Scientist: The target is a SaV-like protein, and the binder is a 121-residue nanobody, each numbered sequentially along its chain.

Target: MLKQTTTHRPLYEIATEIRRDWSAQKKQFPYAAPYREAMADLTHISDMYGADTAQSVVLYFLSNAASWRGDTAKRIKQELKDIVKANGYKM

Starting binder: QVQLQESGGGLVQPGGSLRLSCAASGFTVDSSRMSWVRQAPGEGREWVSFIFAGGGGTYYADSVKGRFTIARDNVKNTLYLLMDSLKSDDTAVYYCAKIADRPPAEEFDYWGQGTQVTVSS

The two are predicted to dock like this:
């Protein structure tokens, strides 16, 4: 069976950048925070995560991060959207 | 219908311990993402802890890491927050919350009425 492999920077690196930006904005975004923390345990979008997947974690982060705004937020949200699309998720 | 009922709050001295319970109905706690969130008077909501569906991880806010433990009892269909080494800064109403099974949601879809925890000497 042919398997597609998505190349992207590690999810834990993205989570670190998110933490940094939230600190810089002095905001917590409590509904997205658990998914940011779960991404810190993940490397690749195809990783399993219990009954969830890394893709599920990213999708829930995006769903809960609408109030997170700014240039960094725009770039990271687009990066995460691109990652899930490359992994086969239909937006 | 999803319902959540918190209990177990109370008055405790600094350094003390408390176990909060969240009795759930209308869904199975093992198959759900669930959270504890707290709100002190005059402040915004602060995420405390999160547990993923069975086999997933547990996560904690930095302010409570190492002191609080989230757990569930699937037989009783109940979520717990075990709180140790309590400080006055932990004084708040604590809410149990359930995430919807499908996006999009910018907030927890269901939560209870809350239980008061007061830490004072």
């Amino acid at each position: 069976m042919l398997k597609q492999t998505t190349t992207h920077r590690p999810l834990y690196e993205i989570a670190t950048e998110i933490r940094r930006d939230w600190s810089a904005q002095k905001k917590q975004f409590p509904y997205a925070a658990p998914y940011r923390e779960a991404m810190a345990d993940l490397t690749h979008i195809s990783d399993m995560y219990g009954a969830d997947t890394a893709q599920s974690v990213v999708l829930y982060f995006l769903s809960n991060a609408a109030s997170w705004r700014g240039d960094t937020a725009k770039r990271i949200k687009q990066e995460l959207k691109d990652i899930v699309k490359a992994n086969g998720y239909k937006m | 219908q999803v319902q959540l009922q918190e209990s177990g709050g109370g008055l405790v001295q600094p350094g003390g311990s408390l176990r909060l319970s969240c009795a759930a109905s209308g869904f199975t706690v093992d198959s759900s993402r669930m959270s504890w969130v707290r709100q002190a008077p005059g402040e915004g909501r602060e995420w405390v802890s999160f547990i993923f569906a069975g086999g997933g991880g547990t996560y904690y806010a930095d302010s409570v890491k190492g002191r609080f433990t989230i757990a569930r009892d699937n037989v009783k269909n109940t979520l717990y927050l075990l709180m140790d080494s309590l400080k006055s800064d932990d004084t708040a109403v604590y809410y149990c919350a359930k995430i919807a099974d499908r996006p999009p949601a910018e907030e927890f879809d269901y939560w209870g009425q809350g239980t008061q925890v007061t830490v004072s000497s």

How does the binder sit?

Colleague: In CDR2, Phe50, Phe52 and Tyr59 cover a patch around target Pro34, Tyr35, Ala38 and Tyr49, with framework Trp47 alongside. CDR1's Arg33 forms a salt bridge with target Asp52, and CDR3's Phe108 rests against target Tyr31. All structures and binding effects here are computed, with no experimental test.

Scientist: What does the first step, G56V with E106L, do?

Colleague: It is predicted to impair binding. Gly56 in CDR2 grazes the target's Tyr49 loop, and Glu106 in CDR3 skims the region around target Ser63. The variant cannot be placed reliably, so contacts offer no explanation.

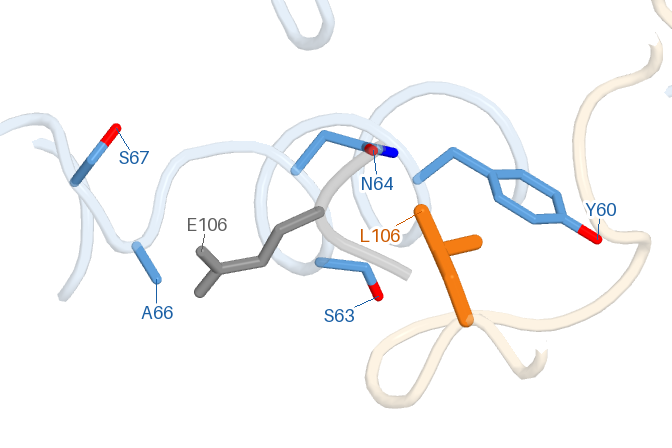
E106L overlaid on the earlier pose, with the old side chain gray, the new one orange and target residues, including Ser63 and Asn64, blue. The close-ups each come from a single predicted structure, whose polar contacts are dashed; a bond that most other predictions lack is treated as absent in the text.

Scientist: And Y59I, in CDR2?

Colleague: The modelled interaction gets weaker. Tyr59 lies against target Glu37 and Ala38 and hydrogen-bonds to Asp41 and Tyr49. Isoleucine lacks both ring and hydroxyl, a plausible cause, though the variant's pose is uncertain.

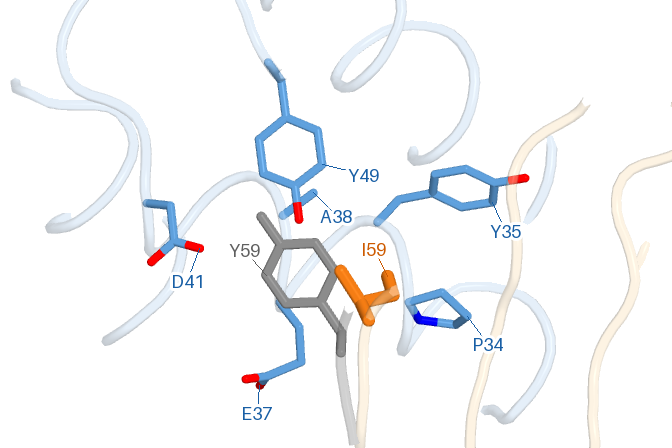
Y59I with target Glu37, Ala38, Asp41 and Tyr49.

Scientist: What about E107P, in CDR3?

Colleague: This is predicted to improve binding and becomes the baseline. Glu107 only brushes target Tyr31 and Asn64, whereas proline packs against Tyr31. Binder Ile99 and Pro103 also gain packing against target Tyr60 and Leu59, respectively. Proline restricts the backbone, which may hold the loop in a suitable shape.

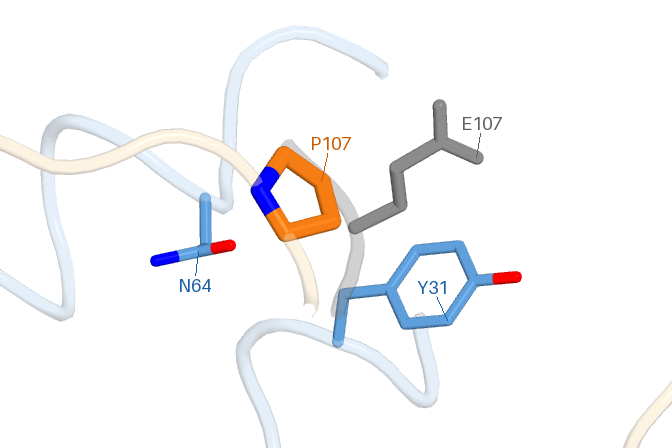
E107P with target Tyr31 and Asn64.

Scientist: How do R33H and P104Y fare together?

Colleague: The modelled interaction gets stronger, and both are kept. His33 gives up arginine's salt bridge to target Asp52 and hydrogen bond to Tyr60, but hydrogen-bonds to Tyr35 and Asp52 and nestles against Tyr35 and Tyr60. In CDR3, Tyr104 packs against target Leu62 and Ser63, where proline made only glancing contact. Either substitution could be responsible, and the gain comes despite binder Ile99 and Pro107 losing their new packing.

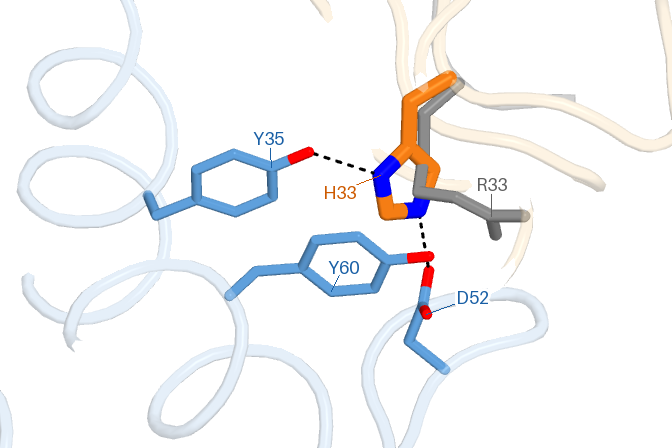
R33H with target Tyr35, Asp52 and Tyr60.

Scientist: And G54N with A100K?

Colleague: The pair is predicted to impair binding. CDR2's Gly54 has a backbone hydrogen bond to target Ala51, as CDR3's Ala100 does to target Tyr60. Both replacements lose these bonds and scarcely reach the target, so either loss may matter.

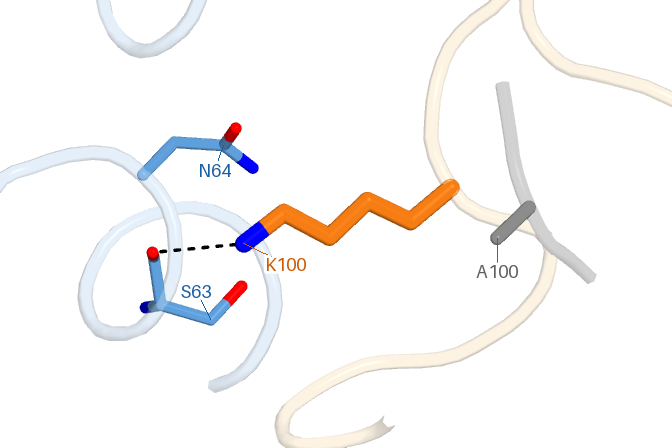
A100K with target Ser63 and Asn64.

Scientist: What happens with F52I and A53Y in CDR2?

Colleague: The modelled interaction gets much weaker. Phe52 spans target Pro34, Tyr35, Ala38 and Tyr49, while isoleucine reaches only Tyr49. Tyr53 presses closer to target Ala51 than alanine does. Losing the broad aromatic face is a likely cost, though this step doesn't isolate it.

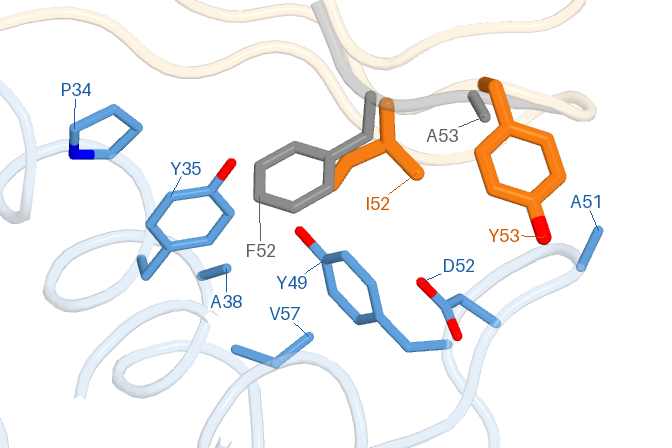
F52I and A53Y with target Pro34, Tyr35, Ala38, Tyr49 and Ala51.

Scientist: And R102G, in CDR3?

Colleague: It weakens the modelled interaction. Arg102's backbone hydrogen-bonds to target Tyr60, while glycine makes no lasting contact. Binder His33 and Gly54 also lose hydrogen bonds, although Tyr104 gains packing. Glycine's flexibility may let the loop shift.

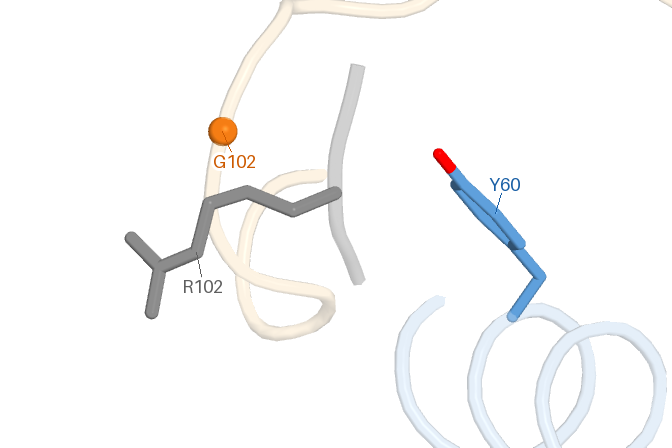
R102G with target Tyr60.

Scientist: What about F50T with F108R?

Colleague: They are predicted to improve binding greatly, and both join the baseline. Thr50 keeps phenylalanine's contact with target Pro34 but not Tyr35, and Arg108 loses the packing against target Tyr31. Meanwhile binder Glu46, Trp47 and Tyr59 gain packing against target Gln28, Glu37 and Asp41, respectively. Perhaps the binder settles better without one or both rings, but the local contacts don't explain so large a gain.

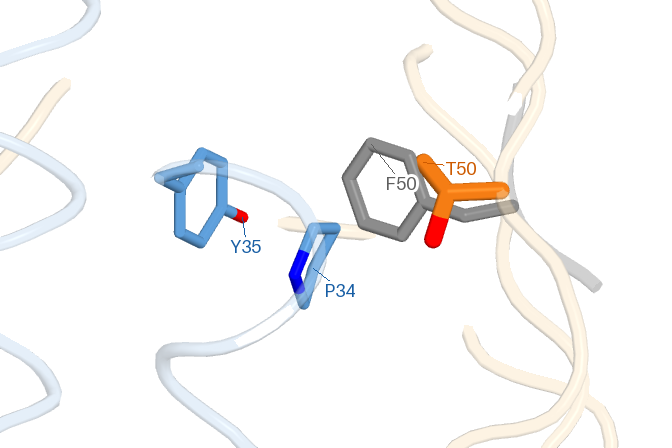
F50T with target Pro34 and Tyr35.

Scientist: From there, G56D and R108S?

Colleague: The modelled interaction becomes far weaker. Position 108 stays disengaged. Unlike glycine, Asp56 packs and hydrogen-bonds with target Tyr49 and Ala51, but it brings negative charge near target Asp52, and binder Gly54 and Gly57 lose their backbone hydrogen bonds. Repulsion and a disturbed loop may outweigh the new contacts.

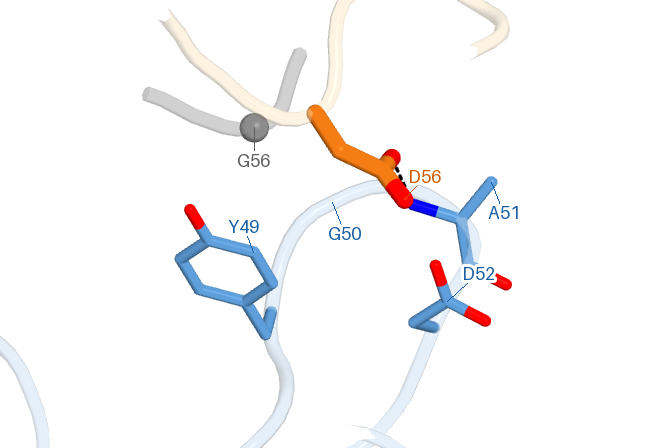
G56D with target Tyr49, Gly50, Ala51 and Asp52.

Scientist: How about G54M with R108L?

Colleague: This step is predicted to impair binding. Met54 keeps the backbone bond to target Ala51 and adds packing there, while Leu108, like arginine, has no stable partner. These contacts don't account for the decline.

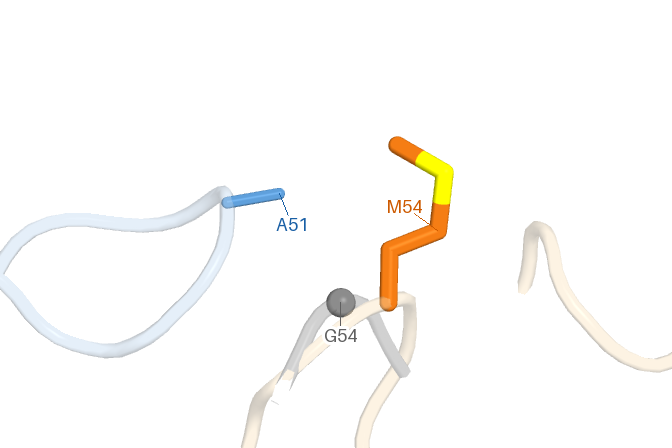
G54M with target Ala51.

Scientist: What does P103I do in CDR3?

Colleague: It makes the modelled interaction much weaker. Pro103 fits against Ser56, Leu59 and Tyr60 on a target helix. Isoleucine loses Ser56, and binder His33, Ile99 and Ala100 lose contacts with Tyr60, suggesting that proline also positions its neighbours.

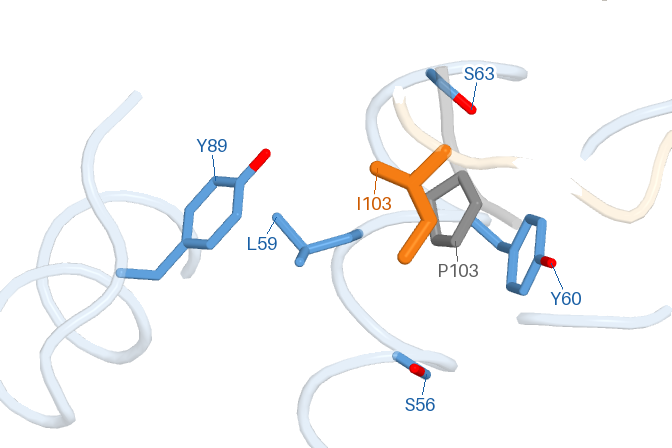
P103I with target Ser56, Leu59 and Tyr60.

Scientist: And P103W?

Colleague: Binding is predicted to be severely impaired. Tryptophan trades proline's packing for a light touch on target Tyr60, and binder Ala100 and Arg102 lose their backbone bonds to that residue. The large ring probably cannot fit proline's place.

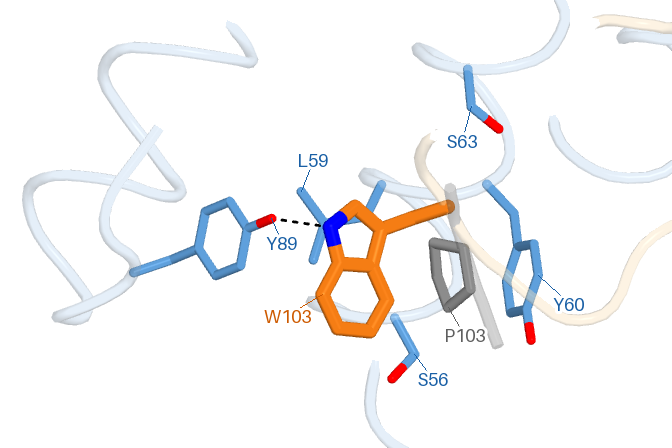
P103W with target Ser56, Leu59, Tyr60 and Ser63.

Scientist: What about D101G, in the same loop?

Colleague: The modelled interaction gets weaker. Glycine keeps aspartate's backbone hydrogen bond to target Tyr60, but binder Ile99, Ala100 and Arg102 lose their hold on that tyrosine. Aspartate may help maintain the loop's shape.

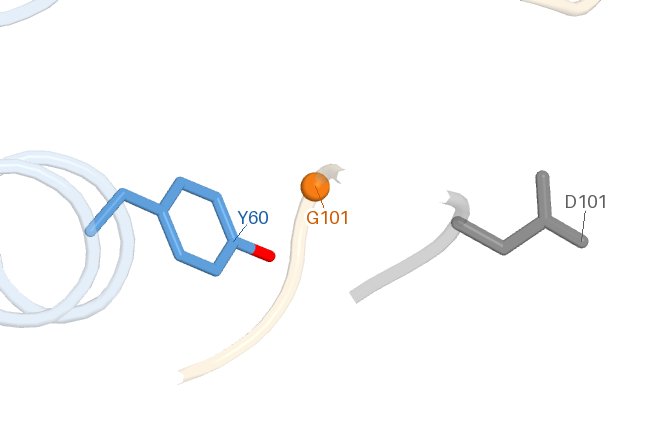
D101G with target Tyr60, the old binder overlaid on the new pose.

Scientist: And T50K with F52R?

Colleague: Together they are predicted to impair binding sharply. Thr50 and Phe52 cover the largely nonpolar patch around target Pro34, which probably suits long, charged side chains poorly. No dependable pose emerges to confirm that.

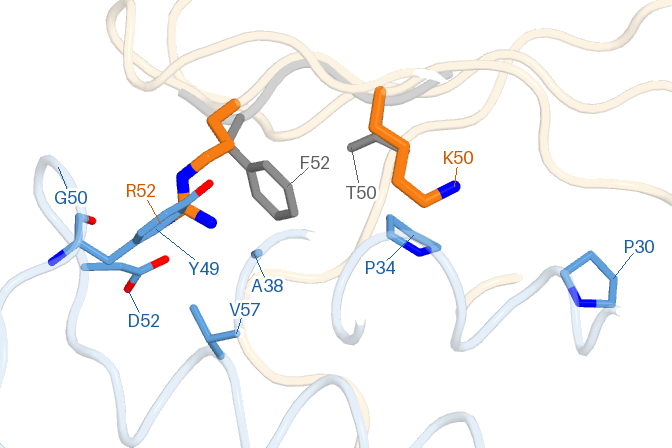
T50K and F52R overlaid on the earlier pose, with target Pro34, Ala38 and Tyr49.

Scientist: How does P103V fare?

Colleague: The modelled interaction is far weaker. Of proline's target partners, valine keeps only Leu59, while binder Ile99 and Tyr104 lose packing against target Tyr60 and Ser63, respectively. Similar size apparently cannot replace proline's ring.

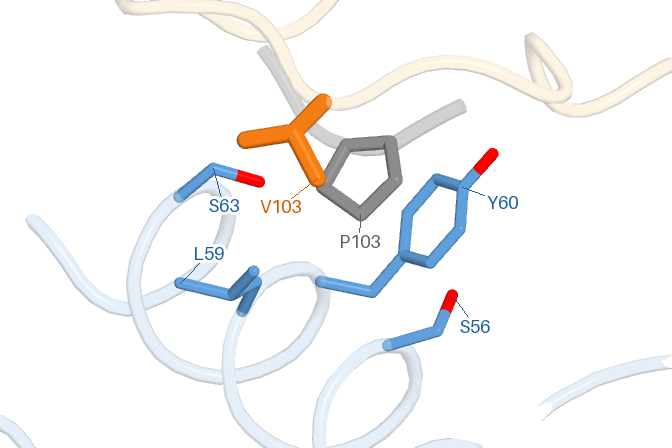
P103V with target Ser56, Leu59, Tyr60 and Ser63.

Scientist: And P103V combined with Y104L?

Colleague: That is also predicted to impair binding greatly. Both positions lose their packing against the helix: Val103 just grazes target Ser63, and Leu104 finds no steady partner. P103V alone carries a large predicted cost, so leucine's share is unclear.

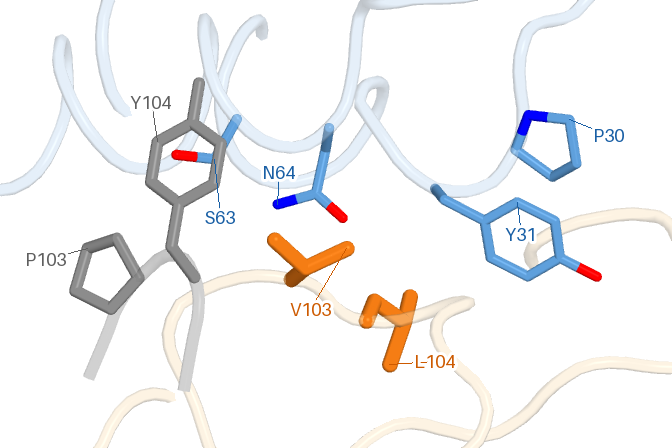
P103V and Y104L with target Pro30, Tyr31, Ser63 and Asn64, the old binder overlaid on the new pose.

Scientist: What about I99W, in CDR3?

Colleague: The modelled interaction gets much weaker. In the current baseline, Ile99 bridges target Tyr35 and Tyr60. Tryptophan leaves both for Tyr31, perhaps because it is too bulky for that space.

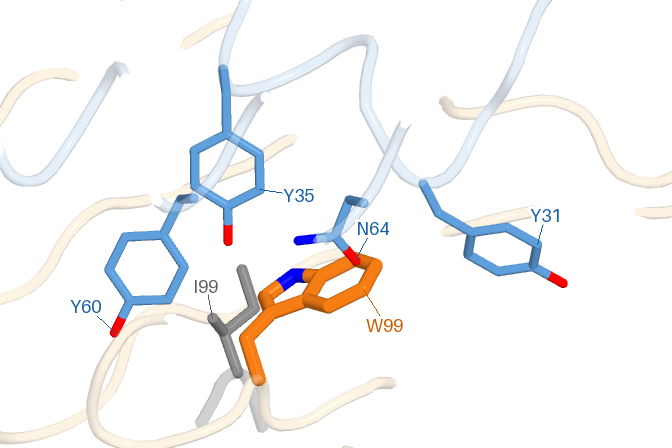
I99W with target Tyr31, Tyr35 and Tyr60.

Scientist: And G55N, in CDR2?

Colleague: Predicted binding is about the same, so the baseline stays. Gly55 hardly meets target Gly50, and asparagine makes no persistent contact. Some contacts elsewhere go, including binder Gly54's bond to target Ala51, while His33 gains packing against target Tyr35.

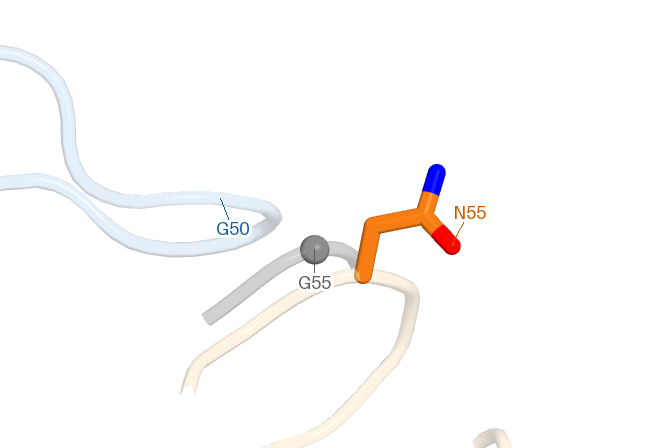
G55N with target Gly50.

Scientist: What does I99Y do?

Colleague: The modelled interaction is essentially unchanged in strength, and isoleucine stays. Tyrosine loses target Tyr60 but keeps Tyr35, packs against Tyr31 and Asn64, and hydrogen-bonds to Tyr31's backbone. These contacts may compensate in a way tryptophan's do not.

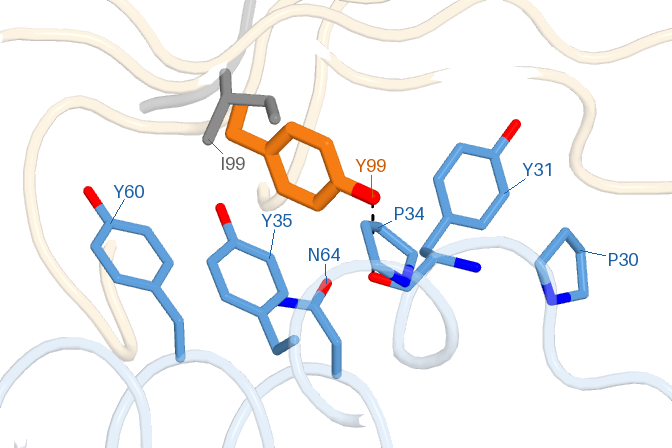
I99Y with target Tyr31, Tyr35, Tyr60 and Asn64.

Scientist: Which design is best overall?

Colleague: The one carrying R33H, F50T, P104Y, E107P and F108R. Its interface is confidently modelled, and its predicted binding is far stronger than the starting design's.

Final binder: QVQLQESGGGLVQPGGSLRLSCAASGFTVDSSHMSWVRQAPGEGREWVSTIFAGGGGTYYADSVKGRFTIARDNVKNTLYLLMDSLKSDDTAVYYCAKIADRPYAEPRDYWGQGTQVTVSS

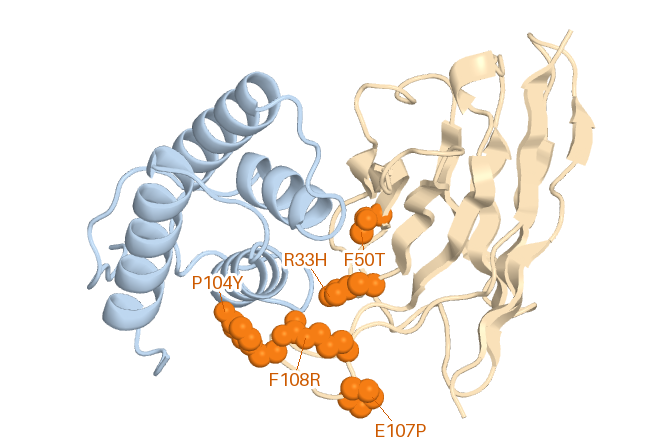
The final complex, with the target pale blue, the binder pale orange and the substituted side chains as orange spheres.

Scientist: So what does this target want from a binder?

Colleague: The predictions favor aromatic cover from binder Trp47, Phe52 and Tyr59 over the target's Pro34 to Asp41 helix and Tyr49, with Tyr59 also supplying hydrogen bonds. Around target Tyr60, they favor a well-shaped CDR3: isoleucine or tyrosine at 99, backbone hydrogen bonds from 100 to 102, and especially proline at 103. Proline at 107 also helps. His33 with Tyr104, and Thr50 with Arg108, are supported only as pairs.

They argue against replacing binder Pro103, putting glycine at 101 or 102, or using tryptophan at 99 or isoleucine at 59. Less certainly, since the evidence comes from paired substitutions, they favor keeping glycine at 54 and 56, and avoiding positive charges at 50 and 52 or a negative one beside target Asp52.